The target was Jg21679 protein from Endopterygota: MWAAEFSCVFILFGVTAGGGGWEPLGQPYFDNSTKREATAAVGQPAYLHCRVRNLADRAVSTVSWIRKRDLHILTVGVHTYSSDARFAALHADGSDEWTLRVAPAQPRDSGVYECQVSTEPKISLSFRLTVVG

The starting nanobody, numbered sequentially along its chain, was: QVQLVESGGGLVQAGGSLRLSCAASGFTVRDHNMAWYRQAPGKEREWVAAIFGKDGSTRYADSVKGRFTISRDNAKNTVYLQMNSLKPEDTAVYYCNVPTLGRSGGVRVYWGQGTQVTVSA

Structure prediction before any mutation:
């Protein structure tokens, strides 16, 4: 126990000092540099970029975009679940970026959107889109 | 609680047709967006078609447009995939799914166990 703990702790727990305990590279989390606001001109594409670290090794975790105004699930993973064809999920394989695109943006698209990761408990990050013009 | 049961798969010759069913319980198909996916051996699961809750509109992957039709029967709480002009490359296990929002606002995606479709040359 303690010998394996020392080897694992030095490499794993020292690197993951914020996590504590025995799990290396713990739960998914949102990148600290994530911009929570986006502005788009009417008629142009709008992008919300959600960066999620430690997700690639979680088979059961899924990133979803939700429009908070009406609580509609817009995307799950790379798949669109909105009847509004303007919404798309953008994600390059192997990247940590999960982008919601709405094109063309309209003033009614302004509002709060949520990027959610299906961990237990779930984690989420709110984004504000402002469409001007 | 939420359950999805696919049926209707089988062996069919190229050019043939099959109709898949996804019987749903624990929620109302009319109020939810639902989709069909497929997975061939050694490949990633691929989106095929979707039907959207409130307006009943549909979308299709380019590889199946004009050949497959997604529909639903709200009275039977069932979603269908009519597959026509089948090709050997349509061979896969077919799954339906439904994303839902729980009480805490968390997204849950439910999958059926799948039904095998095999298209022989």

All structures and binding effects described here were predicted by computation, and none was measured.

## Mutant 1

Together, A35P, N97K and G106D were predicted to destabilize the complex severely relative to the starting design. Binder N97, in CDR3, had hydrogen-bonded to target Y81, which binder A35 also grazed, while binder G106 lay near target Q116 and K122. The mutant could not be placed reliably on the target. Disruption around Y81 was a plausible cause, although no replacement was tested alone.

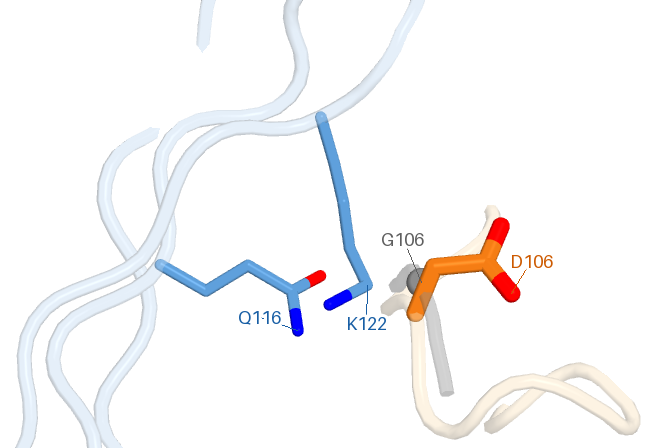
G106D is shown near target Q116 and K122, with the old residue gray, the new one orange and target residues blue. Throughout, dashed lines are the polar contacts of just the one model drawn; the discussion ignores those that don't recur across predictions.

## Mutant 2

A large destabilization was predicted for N97S, T100A and G105T, all in CDR3. The original residues had, respectively, hydrogen-bonded to target Y81, brushed target I73 and made a backbone hydrogen bond to target Q116. No dependable binding arrangement emerged. Serine may have been too short to reach Y81, or threonine unable to adopt glycine's backbone shape.

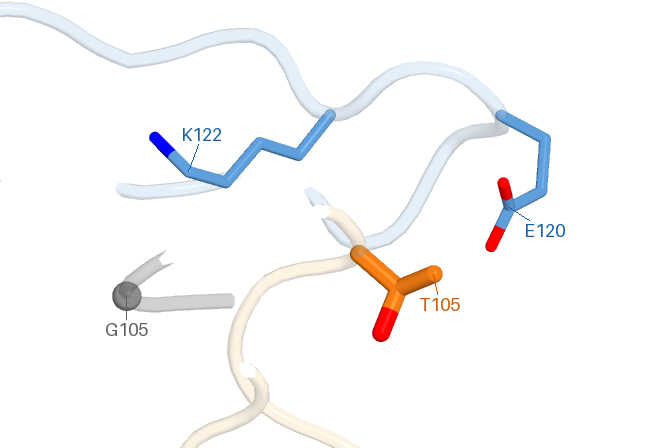
G105T is overlaid on the earlier design's pose, near target E120 and K122.

## Mutant 3

Combining S57Y, L101Y and R108K was predicted to destabilize the complex greatly. Binder L101 had rested against target L71 and I73, whereas binder S57 only grazed target S83 and binder R108 had no steady partner. The new contacts were uncertain, but a larger, more polar tyrosine at 101 may have suited that aliphatic patch poorly.

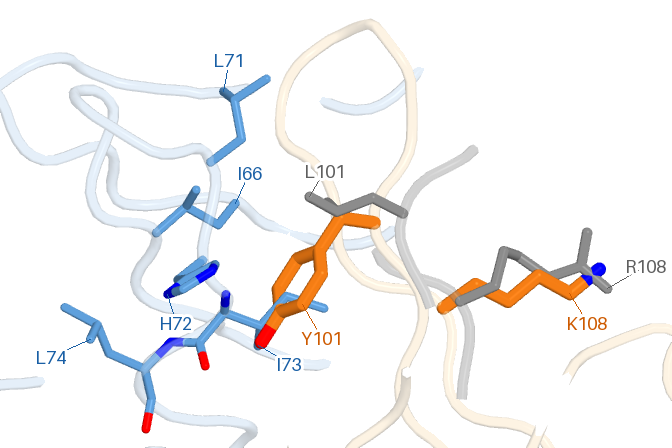
L101Y and R108K are overlaid on the earlier pose, with target I66, L71 and I73.

## Mutant 4

P99Y alone was predicted to destabilize the complex. The CDR3 proline had packed against target Y81. Tyrosine kept that contact and added target V76, but binder Y37, in the framework, lost its packing against target H79. The larger ring apparently gained locally at the expense of the surrounding fit.

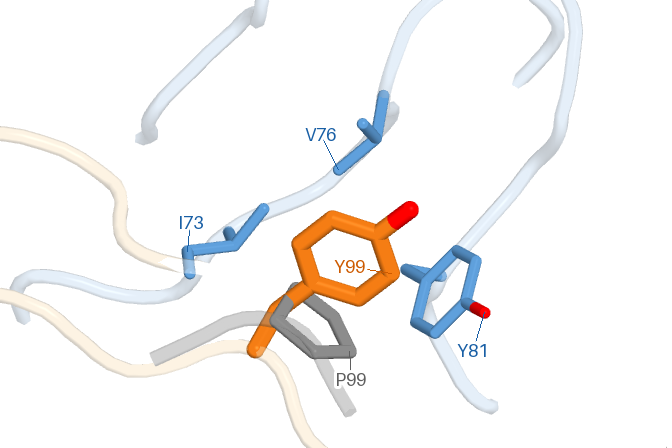
P99Y is shown with target I73, V76 and Y81.

## Mutant 5

With R59D, N97D and G105T, the predicted complex was far less stable. Binder R59, in CDR2, had hydrogen-bonded to the backbone of target S83 and packed against A85, while binder N97 and G105 had bonded to target Y81 and Q116. The mutant had no reliable placement, so the effects of altering these hydrogen-bonding sites could not be separated.

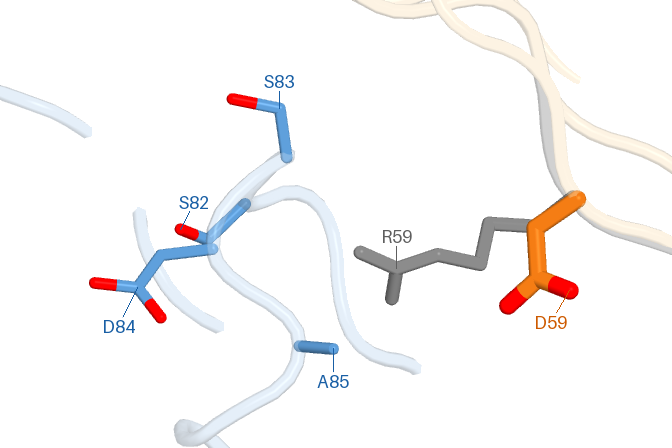
R59D is overlaid on the earlier pose, beside target S82 through A85.

## Mutant 6

The CDR3 replacements P99M, L101I and S104N were predicted to be strongly destabilizing. Proline had packed against target Y81 and leucine against target L71 and I73, while serine skimmed target K122. The new interface could not be modelled with confidence. Positions 99 and 101 remained hydrophobic, suggesting that side-chain shape or loop conformation also mattered.

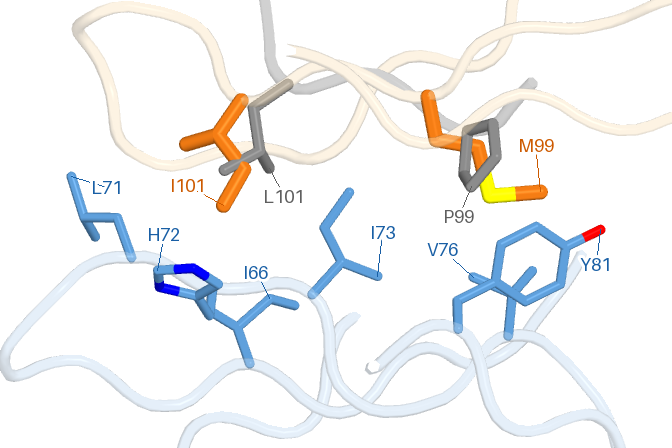
L101I and P99M are shown with target L71, I73, V76 and Y81.

## Mutant 7

T100I left predicted stability essentially unchanged, and the starting design remained the running best. Threonine and isoleucine each made only glancing contact with target I73, so the more hydrophobic CDR3 side chain found no new packing.

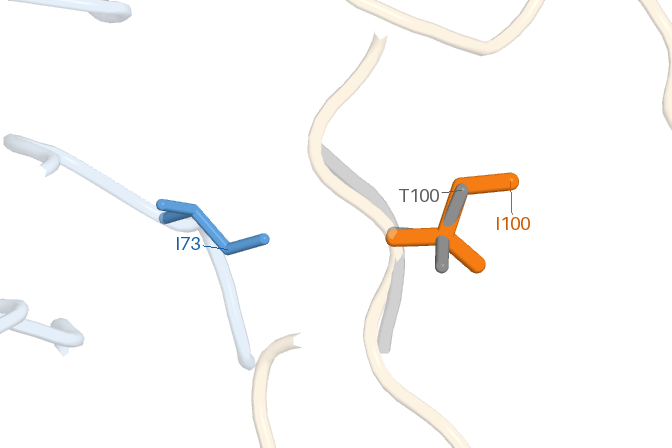
T100I is shown beside target I73.

## Mutant 8

H32Y, R103S and G106A were predicted to stabilize the complex, and this mutant became the running best. Binder G106 had only brushed target Q116 and K122, but alanine packed against K122, whose long hydrocarbon segment can accommodate a methyl group. Binder positions 32 and 103 had no steady target contact before or after. The new packing offered one explanation, but the gain could be assigned only to the whole set.

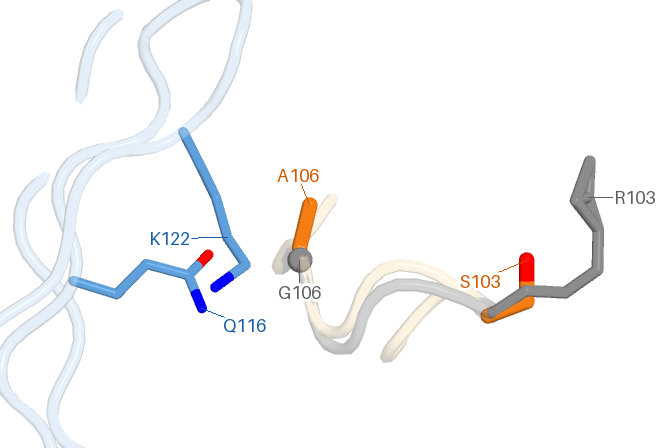
G106A and R103S are shown with target Q116 and K122.

## Mutant 9

Made on the new running best, T100I was predicted to stabilize the complex and was carried forward. Both side chains again merely grazed target I73, so the contacts did not explain why a previously neutral replacement helped in this background.

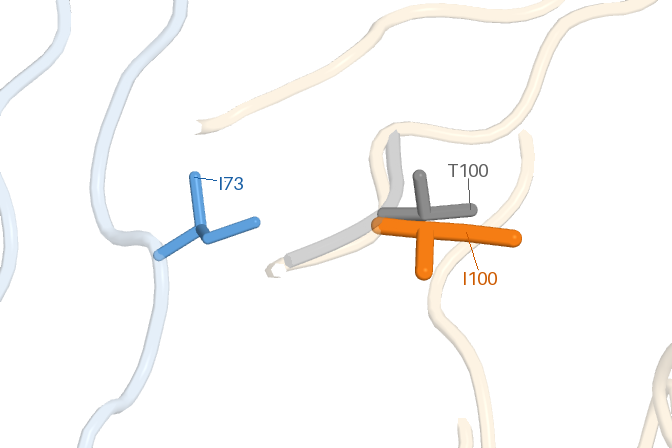
T100I is shown next to target I73.

## Mutant 10

Predicted stability fell sharply with N33M, F52Q and L101I. In CDR1, methionine kept asparagine's packing against target Y81 but lost the hydrogen bond to its backbone. In CDR2, phenylalanine had covered target Y81, S82 and S83, whereas glutamine reached only S83. Isoleucine added target I66 to leucine's contacts with L71 and I73.

Elsewhere, binder A35 lost packing against Y81, and binder R59 traded contact with target A85 for a hydrogen bond to the backbone of target T80. The losses around Y81 probably outweighed the additions.

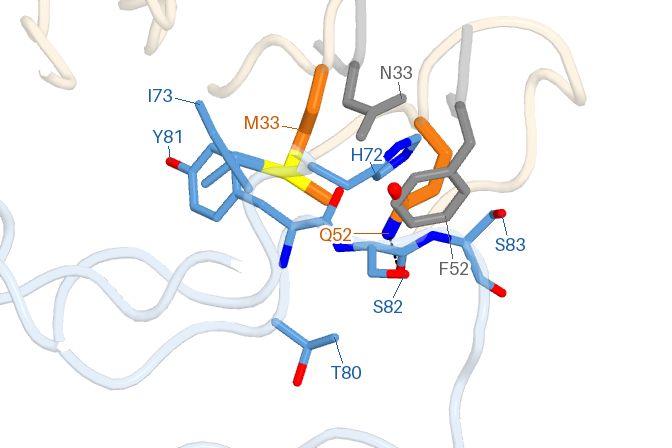
F52Q and N33M are shown with target Y81, S82 and S83.

## Mutant 11

R59A, V107N and R108S were predicted to destabilize the complex severely. In the running best, R59 bonded to the backbone of target S82 and S83 and packed against A85. Binder V107 lay against target S64, I66 and I73 and bonded through its backbone to Q116, while binder R108 had no steady contact. No trustworthy model of the complex resulted. Truncating R59 or putting a polar amide against two isoleucines could each have been costly.

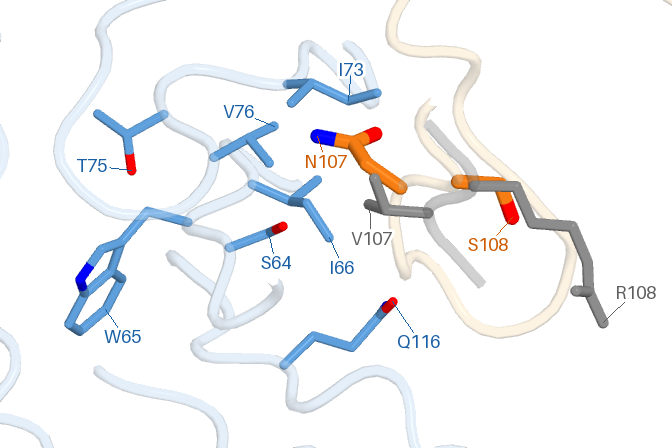
V107N and R108S are overlaid on the earlier pose, with target S64, I66, I73 and Q116.

## Mutant 12

The CDR2 replacements F52M, D55N and R59Y brought a large predicted destabilization. Binder F52 and R59 had together engaged the target loop from Y81 to A85, with binder D55 just touching S83. The mutant's placement was uncertain, possibly because both main contacts between CDR2 and this loop had been altered at once.

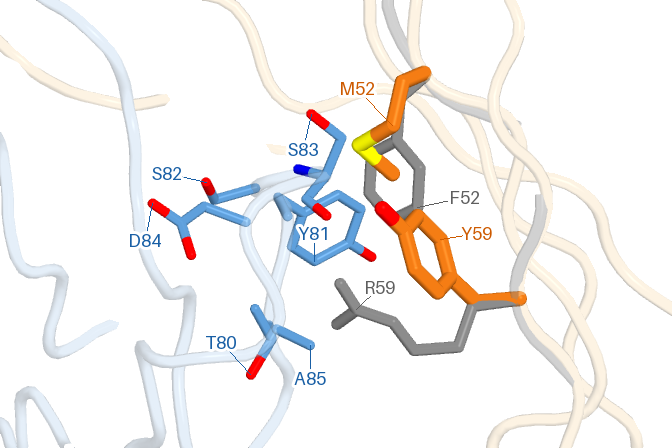
F52M and R59Y are overlaid on the earlier pose, along target T80 through A85.

## Mutant 13

On its own, R59T was predicted to destabilize the complex. Arginine's hydrogen bonds to the backbone of target S82 and S83 disappeared, as did its packing against A85. Threonine made no lasting contact, presumably because it was too short to reach the loop.

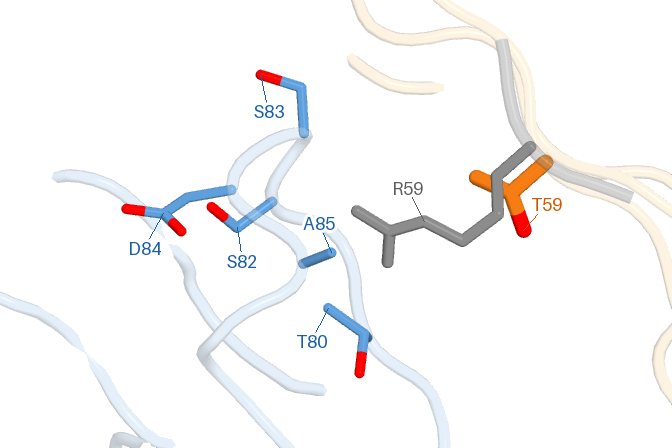
R59T is shown with target S82, S83 and A85.

## Mutant 14

For R59I, the predicted destabilization was large. Like threonine, isoleucine lost arginine's contacts with target S82, S83 and A85 and formed no steady new ones. Both results suggested a need for reach at this position, although the contacts did not explain why isoleucine cost more.

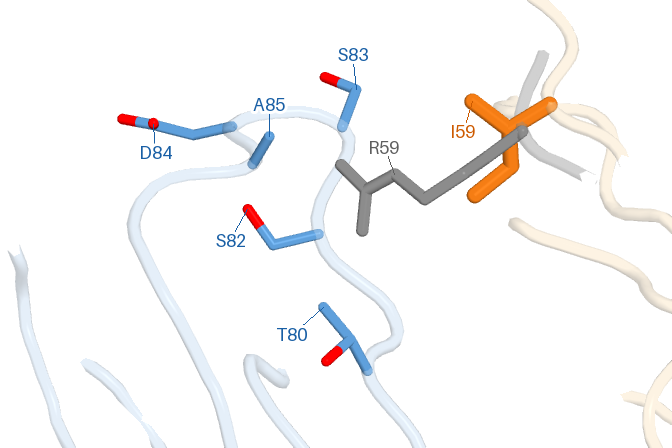
R59I is shown with target S82, S83 and A85.

## Mutant 15

F52E, D55N and S104E were predicted to destabilize the complex greatly. Binder E52 hydrogen-bonded to target H72 and to the side chain and backbone of S83, and still packed against S83, but it lost phenylalanine's packing against Y81 and S82. Binder N55 turned a glancing contact with S83 into a hydrogen bond, while position 104 still only skimmed target K122. The added hydrogen bonds apparently could not make up for lost aromatic packing and the cost of removing water from a carboxylate.

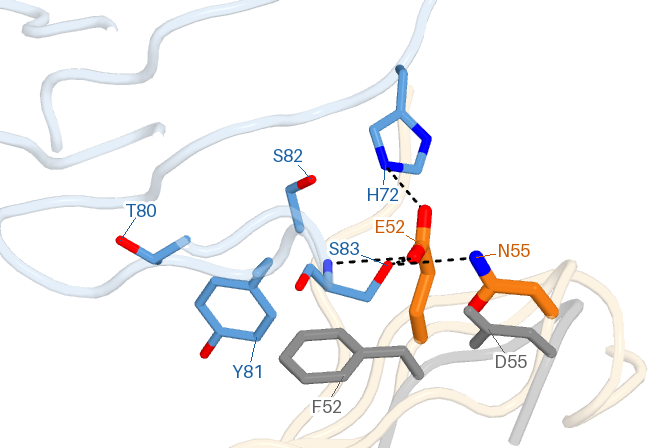
F52E and D55N are shown with target H72, Y81, S82 and S83.

## Mutant 16

The single replacement L101F gave a less stable predicted complex. Phenylalanine retained leucine's contacts with target L71 and I73 and reached I66, but binder A35 lost its packing against target Y81. As with P99Y, extra bulk in CDR3 seemed to disturb the fit elsewhere.

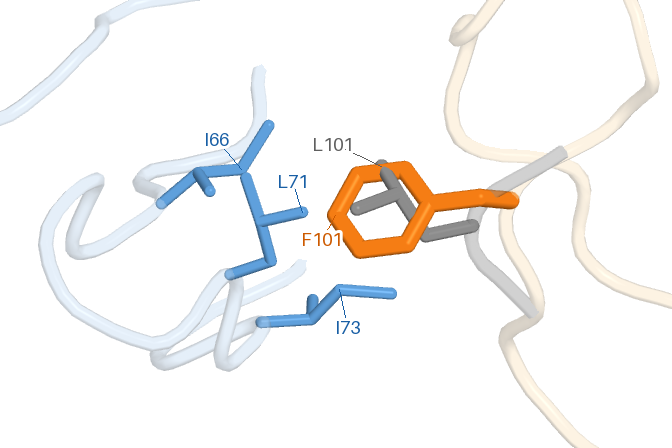
L101F is shown with target I66, L71 and I73.

## Mutant 17

D31N, I100T and G102S made little difference to predicted stability and were not kept. Binder positions 31 and 102 had no steady target contact in either form, and position 100 still grazed target I73. Binder W47, in the framework, lost its packing against target H79 without an evident net penalty.

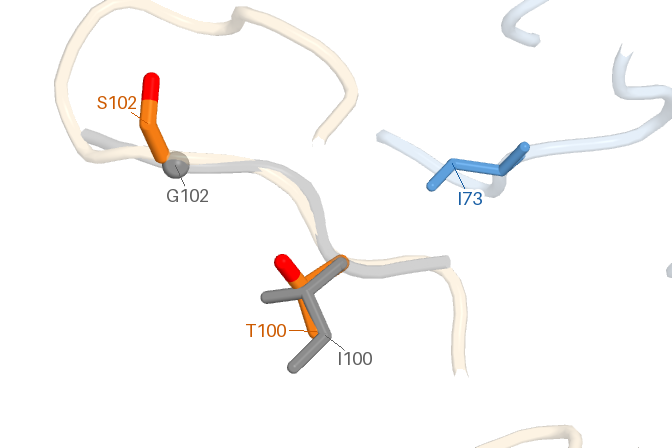
I100T and G102S are shown with target I73.

## Mutant 18

N33S was predicted to stabilize the complex greatly and was kept. Like asparagine, serine at this CDR1 position packed against target Y81 and hydrogen-bonded to its backbone. These unchanged contacts did not explain the gain, although a smaller side chain may have made the same bond with less crowding.

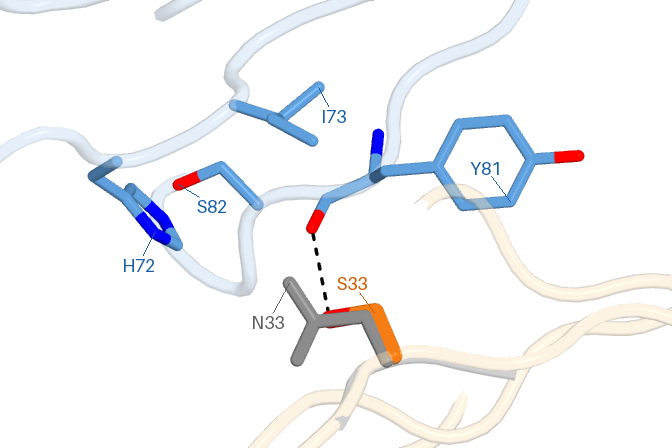
N33S is shown with target H72, I73, Y81 and S82.

## The final design and the target's preferences

Mutant 18 was the overall best, carrying H32Y, N33S, T100I, R103S and G106A. Its interface was modelled with confidence, and its complex was predicted to be far more stable than that of the starting design.

Its sequence was: QVQLVESGGGLVQAGGSLRLSCAASGFTVRDYSMAWYRQAPGKEREWVAAIFGKDGSTRYADSVKGRFTISRDNAKNTVYLQMNSLKPEDTAVYYCNVPILGSSGAVRVYWGQGTQVTVSA

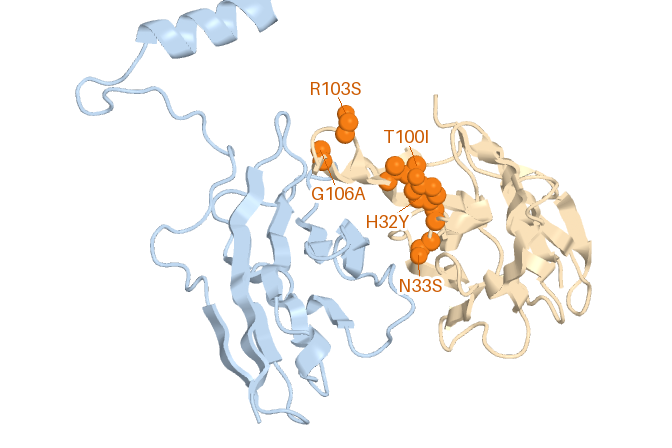
The final complex is shown with the target pale blue, the binder pale orange and side chains that differ from the start as orange spheres.

The predictions favored a binder that closely surrounded target Y81. Binder Y37 and N97 hydrogen-bonded to it, A35, F52 and P99 packed against it, and a small polar serine at 33 bonded to its backbone. Along the same target loop, binder Y37 and W47 lay against H79, and binder D55 bonded to S83. Arginine was preferred at binder position 59, although in the final model it kept only its packing against target A85.

On the target's strands, the predictions favored moderately sized aliphatic side chains, with binder L101 against L71 and I73, and binder V107 against S64, I66, I73 and Q116. The backbones of binder G105 and V107 hydrogen-bonded to target Q116, and the small A106 between them met target K122.

The predictions argued against larger aromatic residues at binder positions 99 and 101 and shorter, branched ones at 59. Less directly, because the evidence came from combined replacements, they also disfavored giving up F52, N97, G105 or V107. Extra contacts did not improve predicted stability when they came with a loss of packing around target H79 or Y81.